Biochemist: The target is a carboxymuconolactone decarboxylase family protein from Hyphomicrobiales: MTPRIPQLDYAEAGEDVRAAHDEEMRLRGRMTNMKRTLLHSPPALRIYGEWFTLRDQLLPVLGNRAILLFAQAICRASRSRVGASFMQRALIQSGEDPDHLAPTEAETALIALGAALGTDPQSVPDPVWDRVAALYPDKTLVDLTAFAGLMVATNLFTDVVRTEFDPELEPFAVTFPDQAR

The starting binder is a nanobody: QVQLQESGGGLVQAGGSLKLSCTASGLTYSLSSMGWFRQIARKKREFVASINLIFDKVNYLDSVKGRFIISRDDAKNTLYLQMNSLKPEDTAVYYCAAATKDDDDLTEEKVNYWGQGTQVTVSS

The two are predicted to dock like this:
Amino acid sequence: MTPRIPQLDYAEAGEDVRAAHDEEMRLRGRMTNMKRTLLHSPPALRIYGEWFTLRDQLLPVLGNRAILLFAQAICRASRSRVGASFMQRALIQSGEDPDHLAPTEAETALIALGAALGTDPQSVPDPVWDRVAALYPDKTLVDLTAFAGLMVATNLFTDVVRTEFDPELEPFAVTFPDQAR
Amino acid sequence: QVQLQESGGGLVQAGGSLKLSCTASGLTYSLSSMGWFRQIARKKREFVASINLIFDKVNYLDSVKGRFIISRDDAKNTLYLQMNSLKPEDTAVYYCAAATKDDDDLTEEKVNYWGQGTQVTVSS
Repeated sequence: MTPRIPQLDYAEAGEDVRAAHDEEMRLRGRMTNMKRTLLHSPPALRIYGEWFTLRDQLLPVLGNRAILLFAQAICRASRSRVGASFMQRALIQSGEDPDHLAPTEAETALIALGAALGTDPQSVPDPVWDRVAALYPDKTLVDLTAFAGLMVATNLFTDVVRTEFDPELEPFAVTFPDQAR
Repeated sequence: QVQLQESGGGLVQAGGSLKLSCTASGLTYSLSSMGWFRQIARKKREFVASINLIFDKVNYLDSVKGRFIISRDDAKNTLYLQMNSLKPEDTAVYYCAAATKDDDDLTEEKVNYWGQGTQVTVSS
């Protein structure tokens, strides 16, 4: 499938795009095909990059594994091949075996919420929300919901523009039955 | 398991620049972080910079912030350290380091794999 928006080539880019590229490299150290597409709009690149800011807010409260399980639940429910594959790689890189996970009670609640948010935020069941809300203060609930929003936005962007699958993700690829065709 | 090979060291005048490279081979998808350490004049190795490969979080030694830039090319399994505005105090053997534990901070105790080191010498 051909991408709907081409990735920018640094060598042929104008000054403002090169500056945005260089700033992202200073902040986060690497590019992806999604970021190379977002570079057409430096403000969009910066805004989508706030995903990492929200992750940092959640880190001291949830820990890395809980964040990854929450994010993966969102990506799988959204049926995002790109998003789910990045989260699969992240789980494996963190030392987890995705086939033999044993979630804690808190992680189980987060997985259920992530799945609901990625499926249809208008239909999040009250018991699913209440289970997570009982574990965390309002600030964390805002951070979780905002993080999920950027995760969904990321999945929407890559699906709509048909972002090329990053070659380094191939060993971690997640597929969905409807997309196998 | 994982092998790390550095390159790009050398002699440079103060104020100059060097770019170090570290190519990883083997079971590289097991790595959660990579970074650079340096050893000055028979002292303990000190942290210079790291990148968390899961969440793209970078960290720097305070004395190199704004002068050094760590980056990674995932397709080439190569870590870089762009060193600008070099000072004689930056003279050291620079080591590529990699860890398998999921942690934001890369400390020497957490390192699982070391490169052989590359000499950087900054002259007045």

How does it sit?

Structural biologist: Mainly on CDR2, numbering each chain sequentially rather than by antibody convention. Binder I54 and F55 lie against target helices around L68, while binder D56 forms salt bridges with target R30 and K35. The framework meets the target loop at G29 and R30, and CDR1 and CDR3 add further contacts. All structures and binding effects here are computed, and would need confirming by experiment.

Biochemist: What does D103N in CDR3 do in the first round?

Structural biologist: The predicted effect is neutral. Aspartate only grazes target N64, and the uncharged asparagine rests against it without evident benefit. The starting design stays.

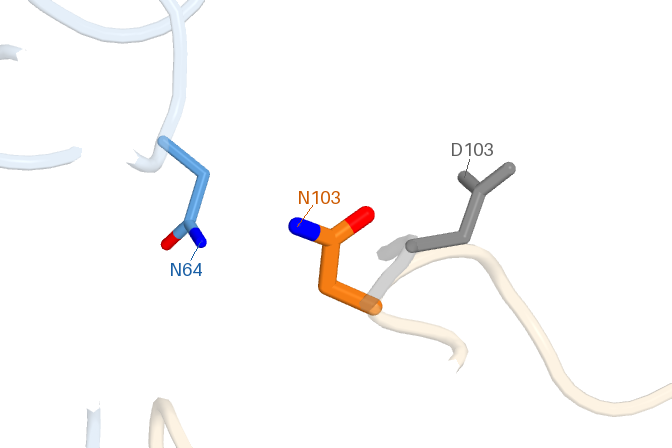
Binder mutation D103N beside target N64, with the old side chain gray, the new one orange and target residues blue. The close-ups each come from a single predicted structure, whose polar contacts are dashed; the text goes by what most predictions agree on, which may be fewer bonds.

Biochemist: And K57Y in CDR2?

Structural biologist: It scores below the start. Lysine skims target R55 and D56, whereas tyrosine skims R28. New contacts form elsewhere, but binder L53, I54 and F55 each lose some packing, which may explain the decline.

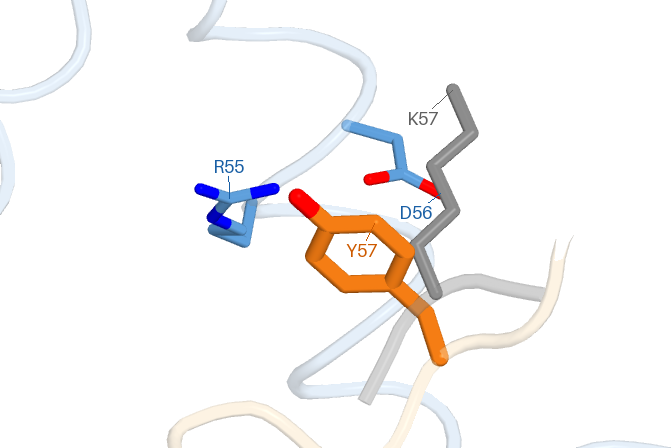
K57Y near target R55 and D56.

Biochemist: What about I51W/D56W, both in CDR2?

Structural biologist: That is a far poorer predicted binder. Originally, I51 touches target G29, and binder D56 lies against target R28, R30 and F52 besides making its salt bridges. The mutant cannot be placed reliably, and this pair alone cannot tell us which tryptophan is responsible.

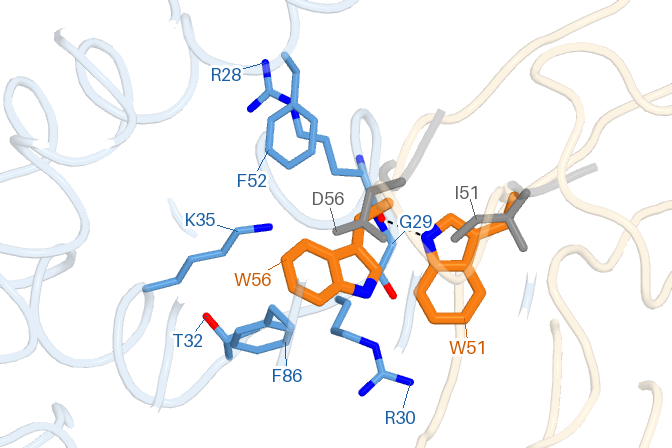
I51W/D56W among target residues including G29, R30, K35 and F52.

Biochemist: And D56F alone?

Structural biologist: It scores far below the start, with no dependable binding arrangement. An aromatic ring replaces the carboxylate that pairs with target R30 and K35, but the contacts cannot establish why the drop is so large.

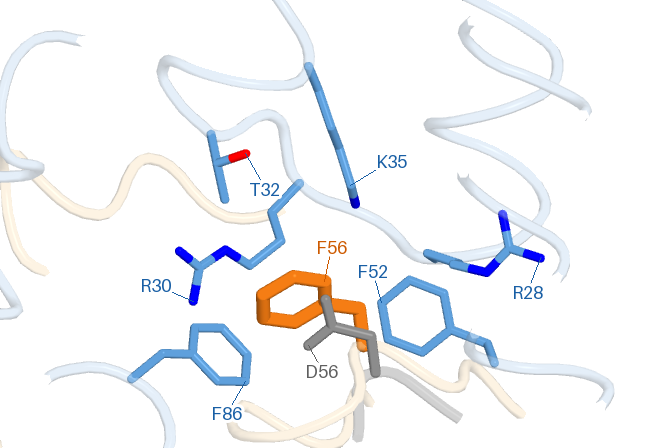
D56F with nearby target residues including R28, R30, K35 and F52.

Biochemist: How does D56W fare by itself?

Structural biologist: It is a better predicted binder and becomes the best design so far. Tryptophan keeps only the packing against target R30. Both salt bridges go, as does binder L53's hold on R30. An indole can lie favorably against arginine, though the contacts don't really explain its advantage over phenylalanine. This also implicates I51W in the earlier pair's decline.

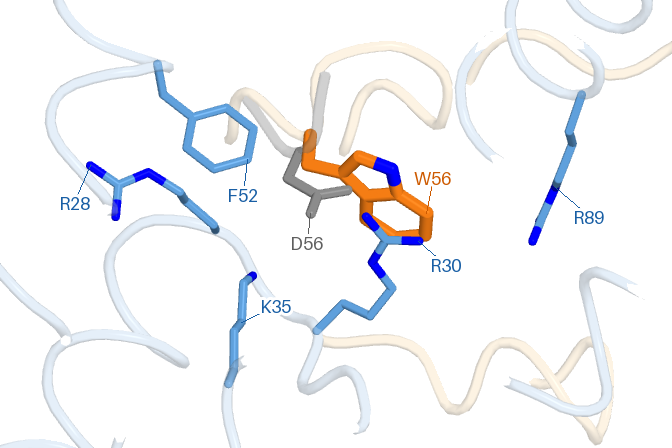
D56W beside target R28, R30, K35, F52 and R89.

Biochemist: From there, what does I54L/W56D do?

Structural biologist: The predicted effect is positive, and both mutations carry forward into the best design so far. The restored aspartate regains its salt bridges to target R30 and K35. Leucine at CDR2 position 54 keeps target A90 and Q93 but trades L68 and S94 for R89, while CDR1 makes new backbone hydrogen bonds to Q93 and R89. Branching farther from the backbone may let leucine seat both loops better along that helix.

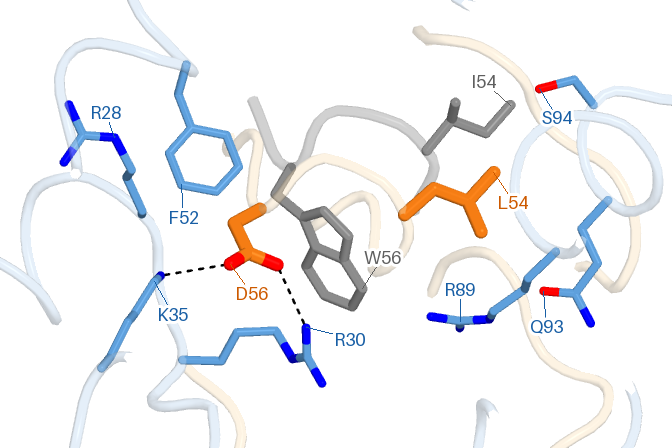
I54L/W56D among target residues including R30, K35, R89 and Q93.

Biochemist: What about L31I in CDR1?

Structural biologist: It scores level with the best design so far and is not kept. Either residue hydrogen-bonds to target R89 through the backbone, which probably makes side-chain branching unimportant here.

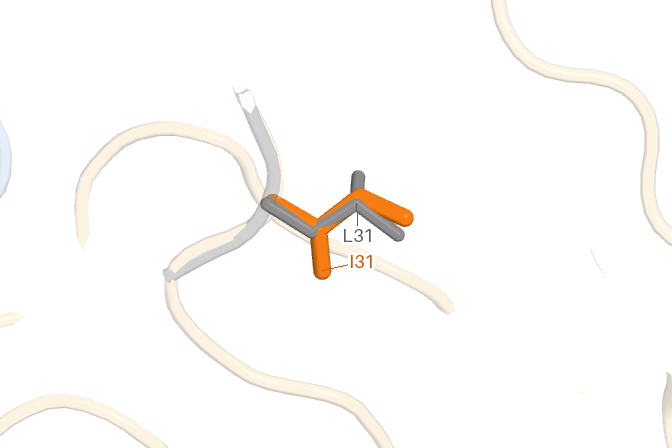
L31I, with no target residue close enough to draw.

Biochemist: And L54F/F55Y in CDR2?

Structural biologist: The predicted effect is negative. Phenylalanine at 54 adds target F86 to its neighbors. Tyrosine at 55 gains target W51 and a hydrogen bond to N64 but leaves A90, and CDR1's contacts with Q93 rearrange. The extra bulk may shift the loops, though this round cannot separate the two mutations.

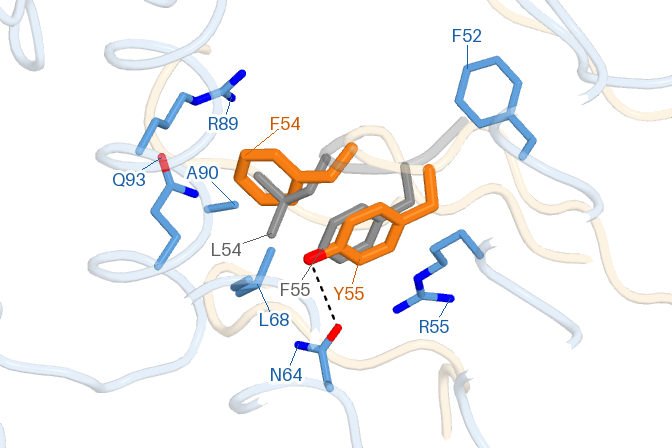
L54F/F55Y among target residues including N64, L68, R89, A90 and Q93.

Biochemist: What happens with I51K/L53E?

Structural biologist: It scores far below the best design so far, and no reliable complex emerges. Binder I51 had rested on target G29 and R30, with L53 making backbone hydrogen bonds to R30 and R89. Charge may be hard to accommodate in this snug stretch of CDR2, but either mutation could be responsible.

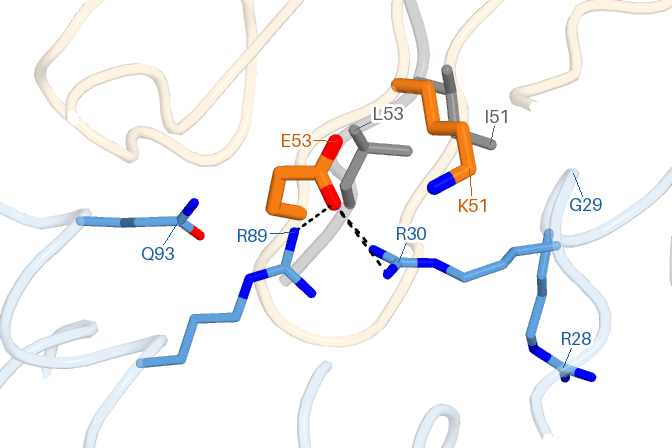
I51K/L53E near target R28, G29, R30, R89 and Q93.

Biochemist: How about D102Y in CDR3?

Structural biologist: Predicted binding is essentially unchanged. Tyrosine preserves the backbone hydrogen bond with target Q93, adds a hydrogen bond to R55, and lies against N64, Q93 and S94. The added contacts bring no clear gain, so aspartate stays.

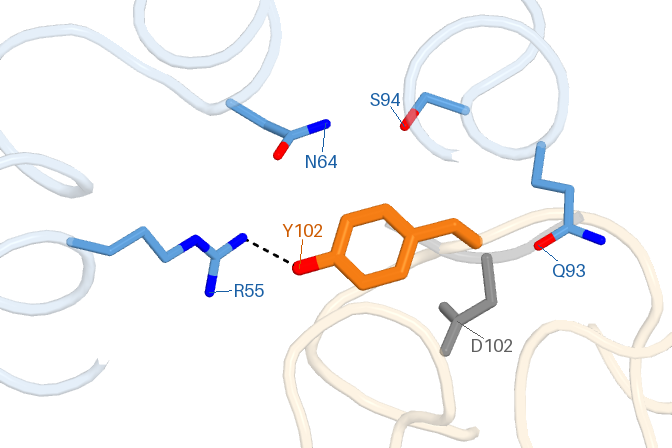
D102Y beside target R55, N64, Q93 and S94.

Biochemist: And I51D/D103N?

Structural biologist: The predicted effect is strongly negative, leaving the nanobody's placement uncertain. Beforehand, I51 sits against target G29 and R30, and D103 against S94. Since D103N was neutral in the starting design, suspicion falls on losing the hydrophobic isoleucine, although I51D is not isolated.

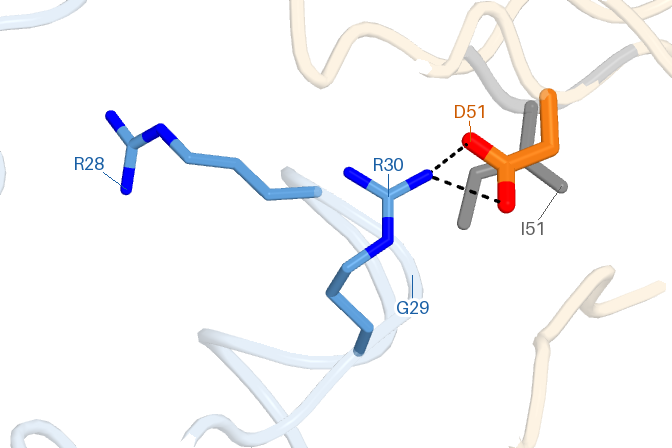
I51D near target R28, G29 and R30.

Biochemist: What does L53V/D103Q do?

Structural biologist: It makes a far poorer predicted binder. Valine keeps the backbone hydrogen bond to target R30 but loses the one to R89. Glutamine leaves target S94 without finding a stable partner, and binder D104 loses its salt bridge to target R55. Either loop could contribute.

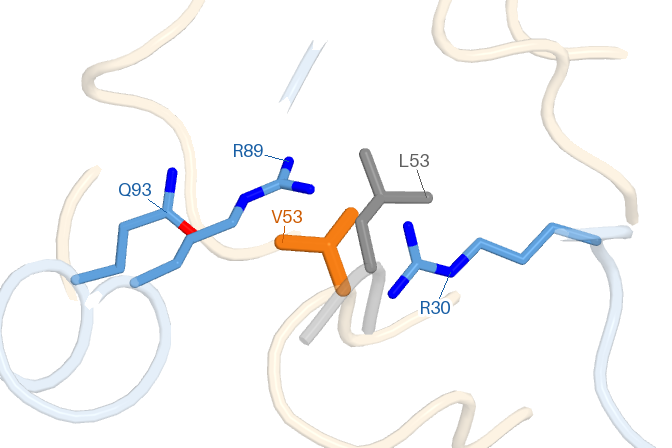
L53V near target R30, R89 and Q93.

Biochemist: And F55E/K101L?

Structural biologist: This pair scores far below the best design so far, with no trustworthy docked arrangement. Binder F55 had nestled among target R55, N64, L68 and A90, while K101 in CDR3 only brushed I92, Q93 and G95. Putting a carboxylate into the ring's partly hydrophobic site seems the likelier cause, but the mutations are not separated.

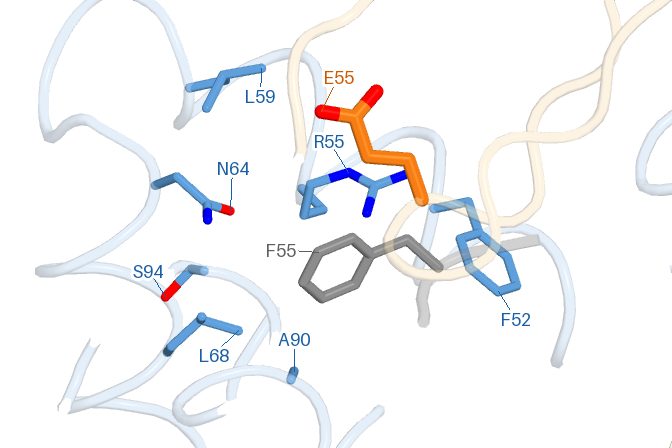
F55E among target residues including R55, N64, L68 and A90.

Biochemist: What about D103T?

Structural biologist: The predicted effect is negligible, and it is not kept. Threonine gives up the contact with target S94, but neighboring binder D102 picks it up, perhaps compensating.

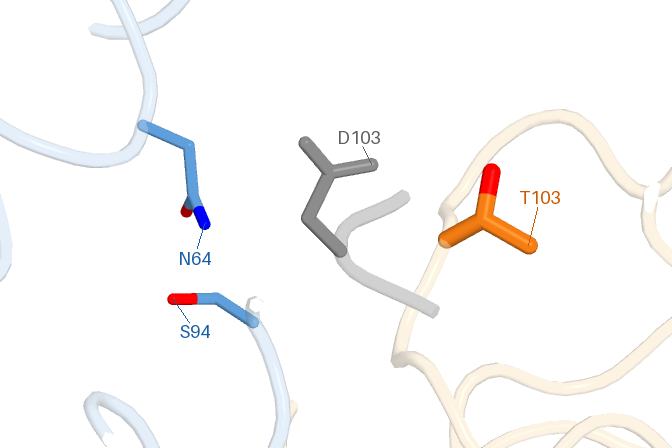
D103T near target N64 and S94.

Biochemist: How does S30Q/F55Y fare?

Structural biologist: It scores about the same, so neither mutation carries forward. Position 30 in CDR1 retains its backbone hydrogen bond to target Q93. Tyrosine keeps the ring against target R55, L68 and A90 and hydrogen-bonds to N64. That tolerance suggests L54F, alone or combined with tyrosine, was the trouble in L54F/F55Y.

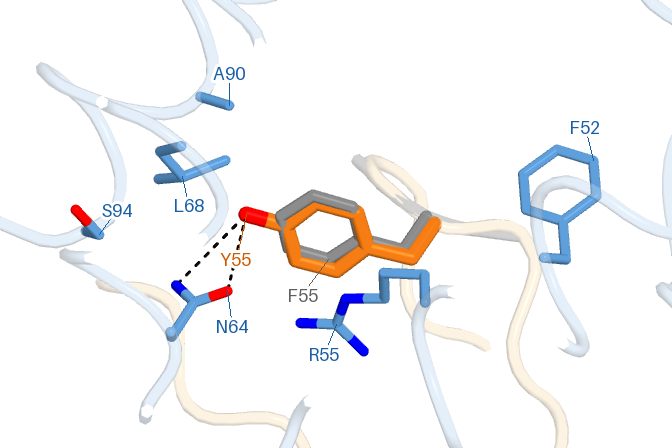
F55Y among target residues including R55, N64, L68 and A90.

Biochemist: And L53V by itself?

Structural biologist: It is a far poorer predicted binder. Leucine's backbone hydrogen bonds to target R30 and R89 give way to glancing contact. Binder L31 also loses its bond to R89, and binder S32 and I51 come away from Q93 and R30, respectively. Valine's shorter, beta-branched side chain may distort CDR2. Evidently it can cause a large drop without D103Q.

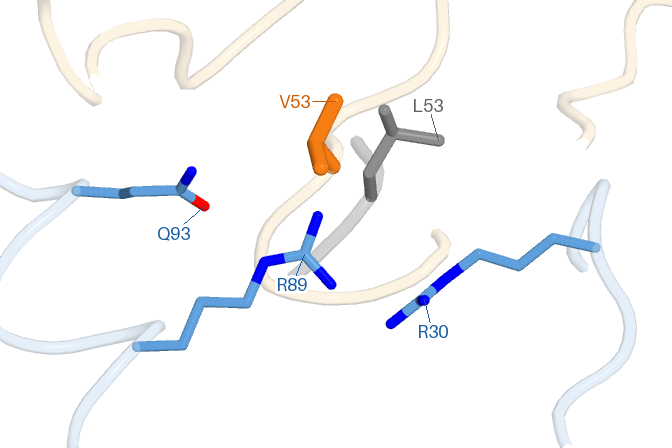
L53V beside target R30, R89 and Q93.

Biochemist: Which design is best overall?

Structural biologist: The one from the I54L/W56D round: QVQLQESGGGLVQAGGSLKLSCTASGLTYSLSSMGWFRQIARKKREFVASINLLFDKVNYLDSVKGRFIISRDDAKNTLYLQMNSLKPEDTAVYYCAAATKDDDDLTEEKVNYWGQGTQVTVSS

It scores far above the start, and its interface is confidently predicted. Because position 56 returns to aspartate, I54L is the only net mutation and accounts for that gain.

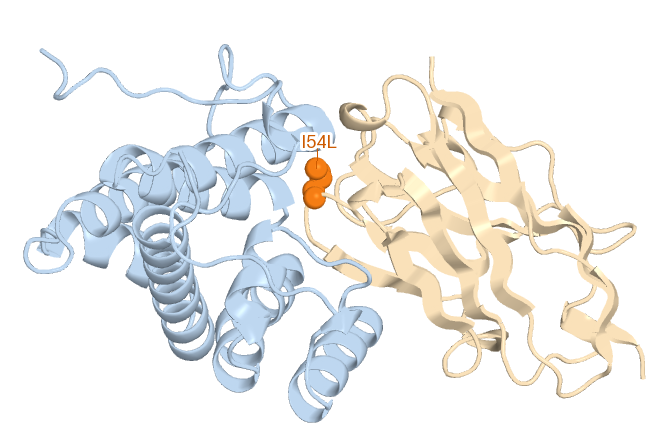
The whole final complex, with the target pale blue, the binder pale orange and the I54L side chain as orange spheres.

Biochemist: So what does this target want from a binder?

Structural biologist: The predictions favor a closely fitted CDR2. That means isoleucine at 51 against target G29 and R30, leucine at 53 with backbone bonds to R30 and R89, and leucine at 54 against R89, A90 and Q93. Position 55 suits phenylalanine or tyrosine beside target L68. Aspartate at 56 pairs with target R30 and K35, although tryptophan scores above it when 54 is isoleucine.

CDR1 and the framework supply backbone hydrogen bonds, while binder positions 30, 31, 102 and 103 tolerate the replacements tried without improving. The predictions argue against valine at 53, phenylalanine at 56 and tyrosine at 57. Less certainly, since the evidence comes from paired mutations, they also disfavor bulk or charge at 51, phenylalanine at 54, and glutamate at 53 or 55.